Client: The target is a thioredoxin domain-containing protein from Bacteroidota, or possibly one domain of it: MKKIFSLIAIVFLVSCSSTKKIPAVKNTKGDLVGHVTKESFKVEPYGSDWFNDFYEYYETDKEVINKLKPLLKDVKIKGFMGTWCGDSKREIPNFYKLLDEAGFNSKNIELIAVNRSKKAKDLEEGLNIIRVPTFIFYKDGKEIGRFVEHAVDGSTIEKDFLKIVSGQDYKHPYQK

The starting design is a minibinder of 75 residues: NEPLRDTVRFAKVKASQLPRDTRSRAGRILDQVSPGMPAEEIKGYIDEALEVVQAASPKTAAKIRERYQAALAAL

Here is the predicted structure of the unmutated complex.
Amino acid sequence: MKKIFSLIAIVFLVSCSSTKKIPAVKNTKGDLVGHVTKESFKVEPYGSDWFNDFYEYYETDKEVINKLKPLLKDVKIKGFMGTWCGDSKREIPNFYKLLDEAGFNSKNIELIAVNRSKKAKDLEEGLNIIRVPTFIFYKDGKEIGRFVEHAVDGSTIEKDFLKIVSGQDYKHPYQK
Amino acid sequence: NEPLRDTVRFAKVKASQLPRDTRSRAGRILDQVSPGMPAEEIKGYIDEALEVVQAASPKTAAKIRERYQAALAAL
Repeated sequence: MKKIFSLIAIVFLVSCSSTKKIPAVKNTKGDLVGHVTKESFKVEPYGSDWFNDFYEYYETDKEVINKLKPLLKDVKIKGFMGTWCGDSKREIPNFYKLLDEAGFNSKNIELIAVNRSKKAKDLEEGLNIIRVPTFIFYKDGKEIGRFVEHAVDGSTIEKDFLKIVSGQDYKHPYQK
Repeated sequence: NEPLRDTVRFAKVKASQLPRDTRSRAGRILDQVSPGMPAEEIKGYIDEALEVVQAASPKTAAKIRERYQAALAAL
């Protein structure tokens, strides 16, 4: 009786702790740290400085997006980015544009802004976030792959996403 | 100078999709454009960035050049 009761409580607590949100605020360097959404980047200075132009000018691969749509139904994405990071400023708008066109439900996106040490109040803990942006893909709570910093040479962000969610053998640029 | 500044922003985005060395070089050139910069100086940076992009991707350079020509016509 007591042993079974204790085991059940442990499993329940672990599941609950992974869903808390810490709304992003600017740190002393002016960088956002915490949970962000697409709307976080439409306000100034991010909208006019980088987000709106990259989102507008990115030309998505419609054929790849059409292949992605049916494969994204059971996917959740946890992403890490830095508002100070040029690669994040490039890829975050591309990420949102391609997923918007794929009809991906934004409630299945958890995006976290990190400081220059790639920390955000332990939201990154255990996930080995050494470069930004990083987009981690999950099915049934299990990581199925991740996009790290940029697409593989000769590829695009949507082509890399397609490889990840389709279960193809995928290695991001820093995986050895 | 807004049509030229739009061209600079467009070029930054298009160059960012190229291999790392090209996007870094073109990005550094285009990042030199400042808010108060005269049109002739902006044109100089666009021309310089186009040389870098042309060497790596004539197709990408053609897209930037098309927008650039439209901007010049609007001045």

Consultant: Every structure and outcome here comes from computational prediction rather than measurement.

Client: The first trial is S16D, in the binder's first helix, where the serine rests against target R90. How would you characterise its impact on the bound state?

Consultant: The bound state is predicted to be destabilised, so the starting design remains the parent sequence. The aspartate touches target F54 and R90 and forms a salt bridge with the latter. Confining a carboxylate beside an aromatic ring may cost more in lost water than the charge pairing repays.

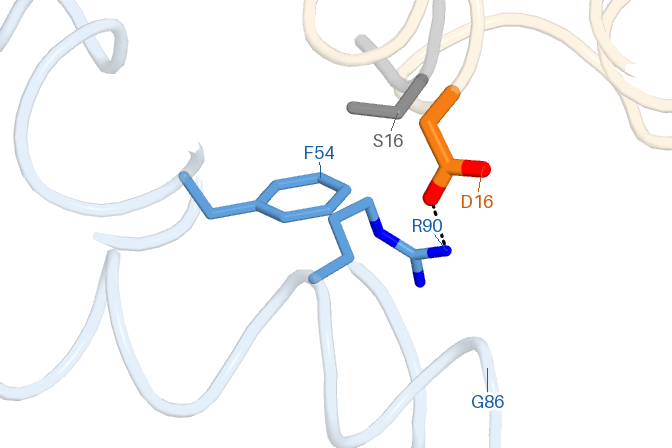
S16D near target F54, G86 and R90, with the old side chain in gray, the new one in orange and target residues in blue. Only one of the repeated predictions is pictured each time, with dashes for its possible hydrogen bonds; a bond that most other predictions lack is treated as absent in the text.

Client: Also in the first helix, K12 has no steady contact with the target. Does K12R make the binder bind better?

Consultant: No, predicted binding stays about the same, and K12 is retained. The arginine only grazes target F54, probably too lightly to matter.

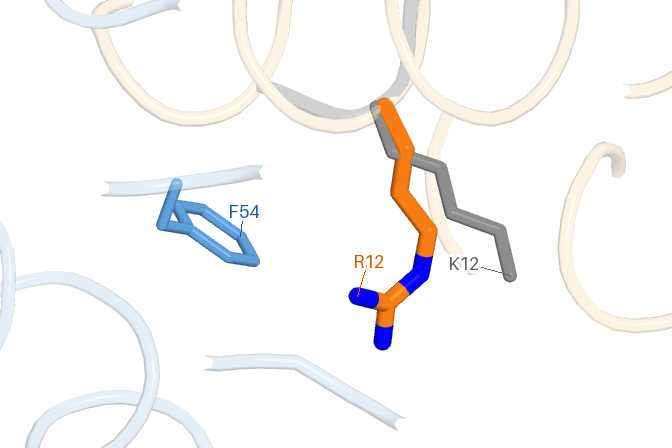
K12R shown with target F54.

Client: Binder D6, early in that helix, hydrogen-bonds to target Y57. What is the expected outcome of D6W?

Consultant: Probably unchanged binding, so D6 stays. The tryptophan finds no lasting contact, while binder R9 gains a hydrogen bond to the backbone of target S48 and binder R20 settles against target H150. Either the lost bond is worth little or these gains offset it.

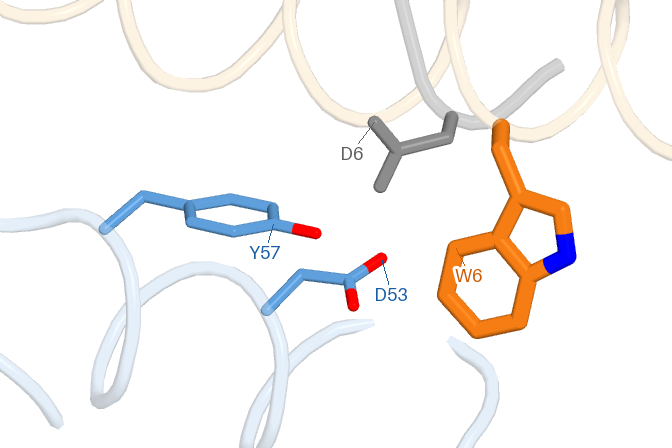
D6W beside target D53 and Y57.

Client: In the binder's second helix, R23 lies close to another positive charge, target R90. Explain briefly how R23S changes binding.

Consultant: It leaves predicted binding as is, and the mutation is dropped. The serine makes no steady contact, and binder R20 picks up a salt bridge with target D87. Removing the like charge brings no net benefit, perhaps because long, flexible arginines can tolerate each other near water.

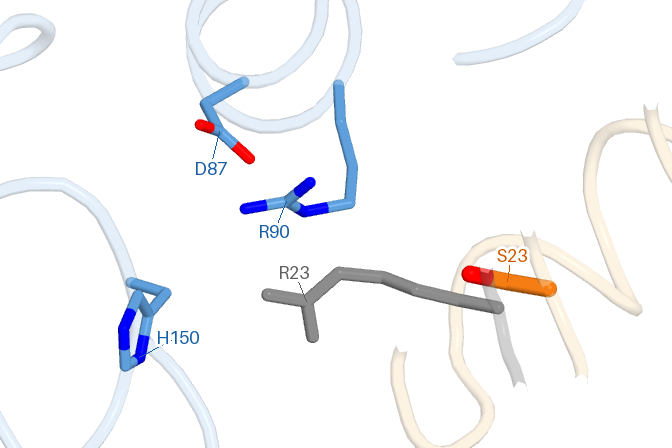
R23S with target D87, R90 and H150.

Client: V13, in the binder's first helix, packs against target F54 and Y57. How does the V13W variant bind compared with the parent sequence?

Consultant: It is predicted to bind far more weakly, so V13 stays. The model cannot place this variant on the target with confidence, which leaves no new contacts to interpret. A compact valine presumably fits against those aromatic rings, whereas a bulky indole would hold the helix away from them.

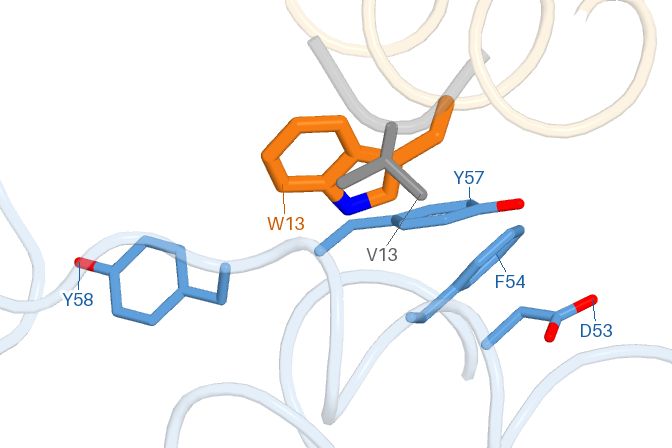
V13W among target D53, F54, Y57 and Y58.

Client: R20, in the binder's second helix, hydrogen-bonds to target H150 and Y174. What impact does R20I have on the bound state?

Consultant: The bound state is essentially unaltered in the prediction, and R20 is kept. Isoleucine cannot make those bonds and has no steady target contact. This suggests they contribute little, as is common for exposed hydrogen bonds that compete with water.

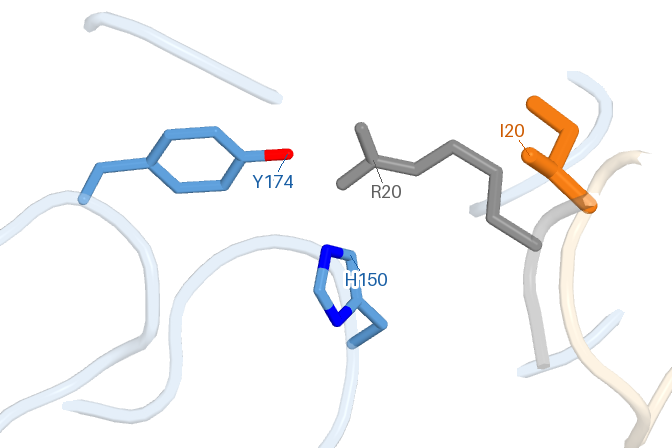
R20I shown with target H150 and Y174.

Client: K63, in the binder's fourth helix, forms a salt bridge with target E59. Does K63E improve binding?

Consultant: No, computed binding stays about the same, and the parent sequence stands. The glutamate now puts a negative charge near target E59, with no evident penalty. Since even reversing the charge is tolerated, the salt bridge is probably dispensable.

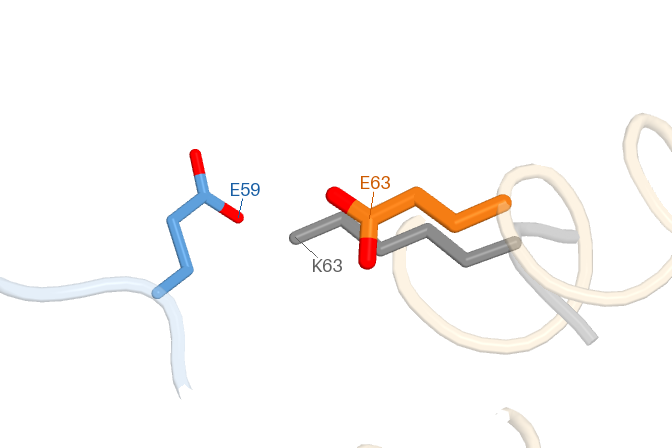
K63E next to target E59.

Client: In the binder's first helix, K14 hydrogen-bonds to the backbone of target Y57 and forms a salt bridge with target E59. What do you expect from K14L?

Consultant: Probably much improved binding, and this variant becomes the parent sequence. The leucine only brushes target Y57, but binder Q17 now lies against target R90 and hydrogen-bonds to target N94. Giving up the lysine's polar links may let the helix seat itself better, so the benefit could be largely indirect.

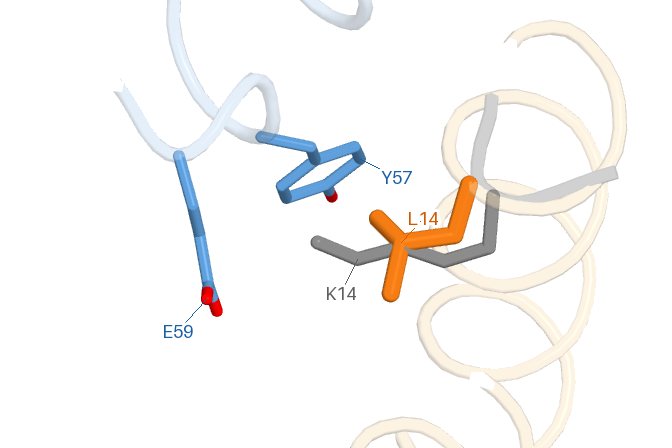
K14L with target Y57 and E59.

Client: In this parent sequence, binder S16 rests against target F54. How does S16A change binding?

Consultant: It boosts predicted binding, and A16 is carried forward alongside L14. The alanine packs against both F54 and R90 of the target. A methyl group likely suits the space between a ring and an arginine's hydrocarbon stem, and alanine also favors a helix. That would fit the poorer result with aspartate too.

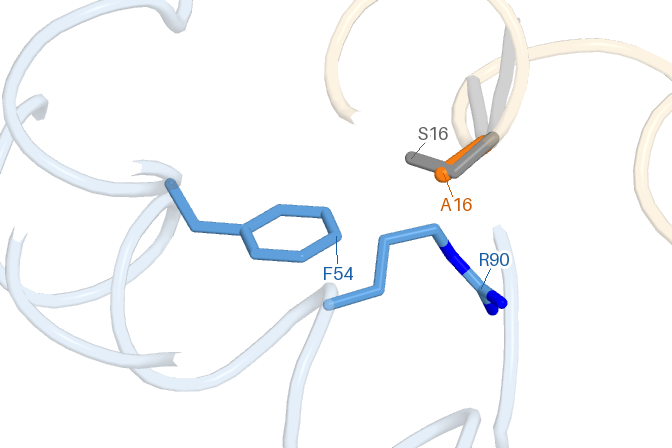
S16A beside target F54 and R90.

Client: The next binder residue, Q17, contacts target Y58 and R90 and hydrogen-bonds to target N94. How does the Q17L variant compare with the parent sequence?

Consultant: It binds far more weakly in the model, so Q17 stays. Leucine keeps the packing with Y58 and R90 but cannot bond to N94. Further along the helix, binder D6 and R9 make new contacts with target Y57, and D6 nears the like charge of target E56. The glutamine's amide may be what holds the helix in position.

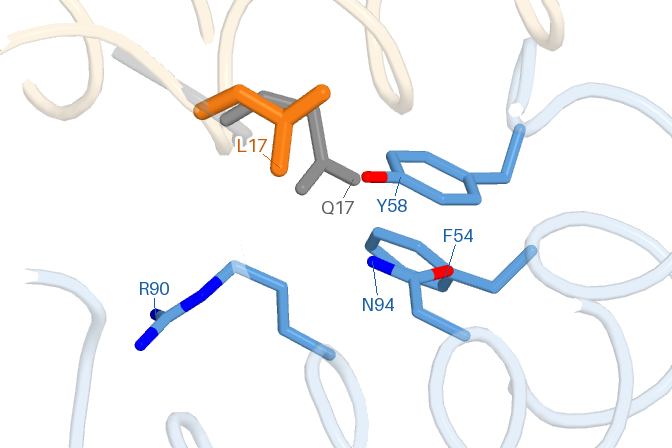
Q17L among target F54, Y58, R90 and N94.

Client: F10, in the binder's first helix, lies against target Y57. How would you characterise the impact of F10Y on the bound state?

Consultant: The bound state is predicted to be stabilised, and Y10 joins L14 and A16 in the parent sequence. The ring still meets Y57, and the added hydroxyl hydrogen-bonds to target E59. The gain likely comes from adding a polar link without sacrificing the aromatic packing.

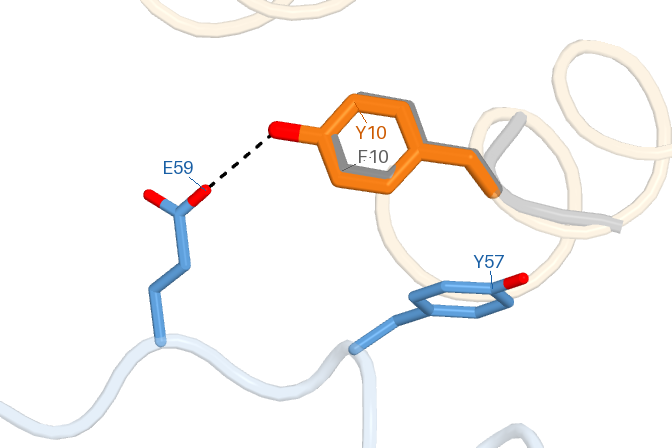
F10Y with target Y57 and E59.

Client: S24, in the binder's second helix, makes no lasting contact with the target. Does S24D give better binding?

Consultant: No, modelled binding stays about the same, and S24 is retained. The aspartate does not engage the target either, so its charge probably has no partner there.

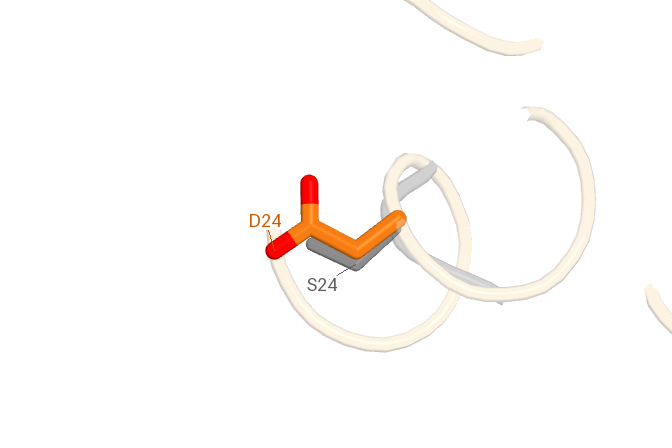
S24D, with no target residue close enough to be drawn.

Client: L75, in the loop at the binder's C terminus, also lacks a steady target contact. What is the expected outcome of L75Q?

Consultant: Probably unchanged binding, so the mutation is left out. The glutamine stays clear of the target. Binder D6 gains packing against target Y57, and binder Y10 against target E59, but these distant shifts seem too minor to matter.

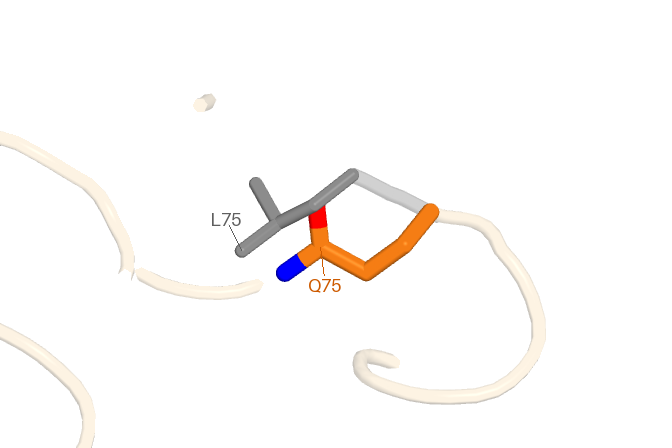
L75Q, with no target residue near enough to appear.

Client: A55, in the binder's third helix, has no consistent contact with the target. What does A55K do to binding?

Consultant: It leaves predicted binding as is, and A55 stays. Despite its length, the lysine finds no target partner and presumably points into solvent.

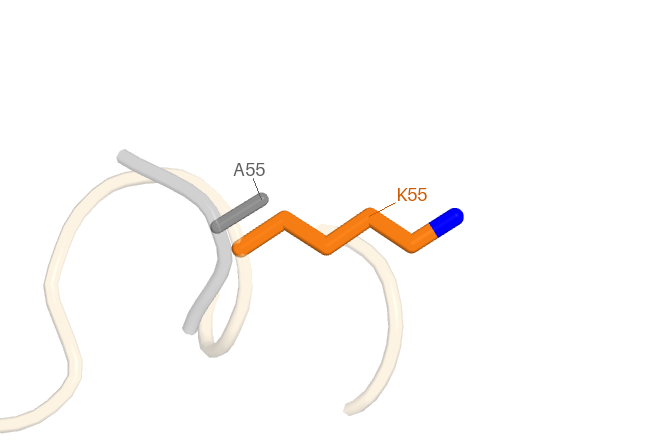
A55K, with no target residue within drawing range.

Client: E51, in the same helix, is likewise without a steady target contact. Describe how the E51A variant binds compared with the parent sequence.

Consultant: It is predicted to bind much as the parent sequence does, which is kept. The alanine makes no contact either, so this negative charge appears unimportant for recognising the target.

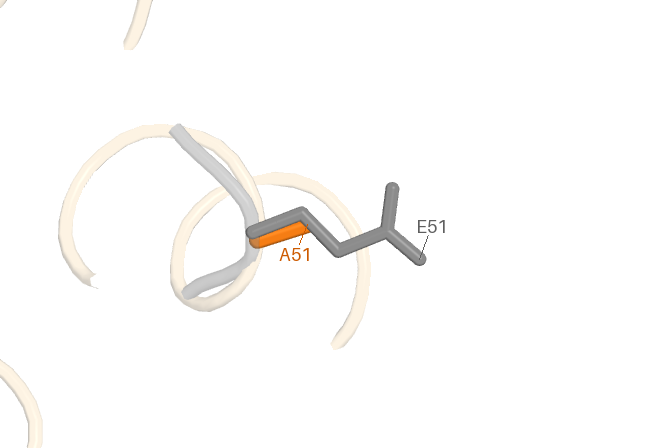
E51A, with no target residue lying close enough to show.

Client: R67, in the binder's fourth helix, only grazes target Y57. What impact does R67I have on the bound state?

Consultant: The bound state is strongly destabilised in the prediction, so R67 stays. Isoleucine has no steady target contact, and the hydrogen bond from binder D6 to target Y57 disappears. Those losses hardly explain the size of the effect, especially as D6W was tolerated earlier. The arginine may help organise the binder around Y57, but that is conjecture.

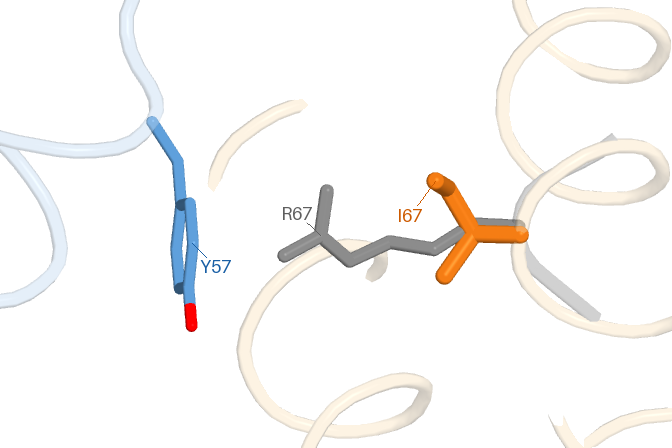
R67I shown with target Y57.

Client: In the binder's first helix, R9 packs against target D53. Does R9L make the binder bind better?

Consultant: No, predicted binding is far worse, and R9 is kept. The leucine contacts target Y57 instead of D53, while binder Y10 gains packing against target E59. A long, positive side chain probably complements the acidic D53 in a way that extra hydrophobic contact cannot replace.

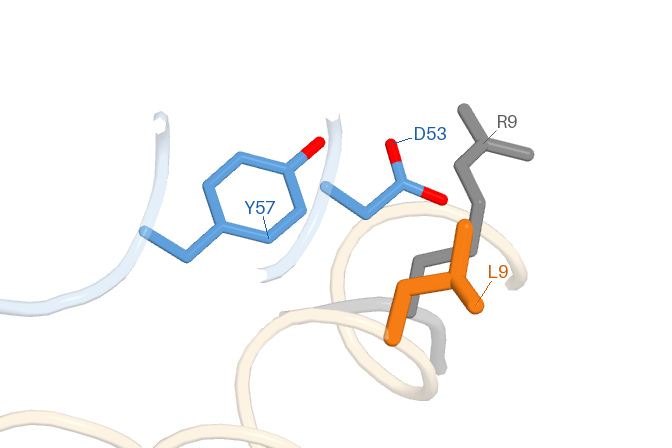
R9L beside target D53 and Y57.

Client: Binder A16 sits against target F54 and R90. What is the expected outcome of A16S, which restores the starting residue?

Consultant: Probably greatly diminished binding, so A16 stays. The serine touches the same residues, and binder R20 gains a salt bridge with target E149, so the contacts alone do not explain the drop. The likeliest reading is again that a polar group is costly in this spot, which agrees with both S16D and S16A.

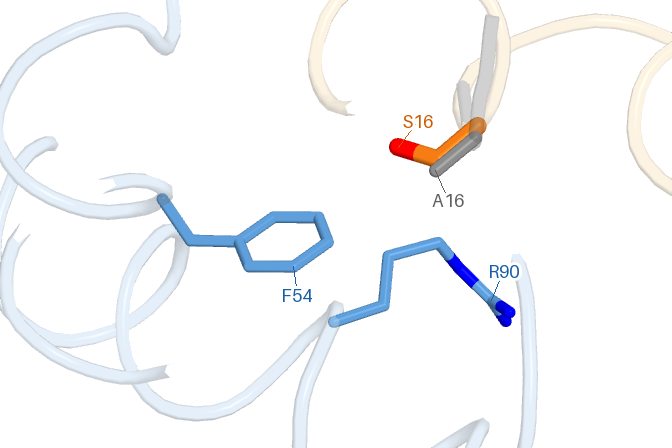
A16S with target F54 and R90.

Client: Which design comes out best overall?

Consultant: The one carrying F10Y, K14L and S16A, which has a confidently modelled interface and is predicted to bind far better than the starting design: NEPLRDTVRYAKVLAAQLPRDTRSRAGRILDQVSPGMPAEEIKGYIDEALEVVQAASPKTAAKIRERYQAALAAL

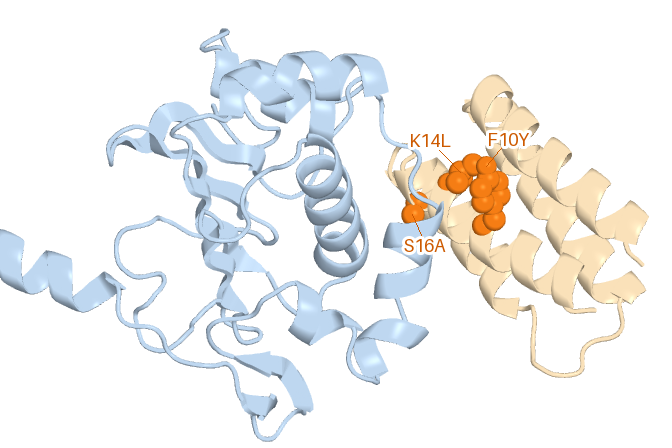
The whole final complex, with the target in pale blue, the binder in pale orange and the side chains that differ from the start as orange spheres.

Client: So what does this target want from a binder?

Consultant: The predictions favor a helix laid across the target's aromatic F54, Y57 and Y58, with polar partners for the surrounding D53, E59 and N94. At the centre, they favor compact nonpolar residues on the binder: valine at 13 against target D53, F54 and Y57, and alanine at 16 against target F54 and R90.

Around that centre, they favor binder R9 against target D53, binder Y10 packing against target Y57 while bonding to E59, and binder Q17 lying against target Y58 and R90 while bonding to N94. Leucine is preferred to lysine at binder position 14, and arginine is worth keeping at 67, although neither touches the target much.

Binder positions 6, 12, 20, 23, 24, 51, 55, 63 and 75 each tolerate the mutation tried, even where a hydrogen bond or salt bridge is lost. What the predictions argue against on the binder is tryptophan's bulk at 13, a polar or charged group at 16, and purely hydrophobic replacements for R9, Q17 or R67.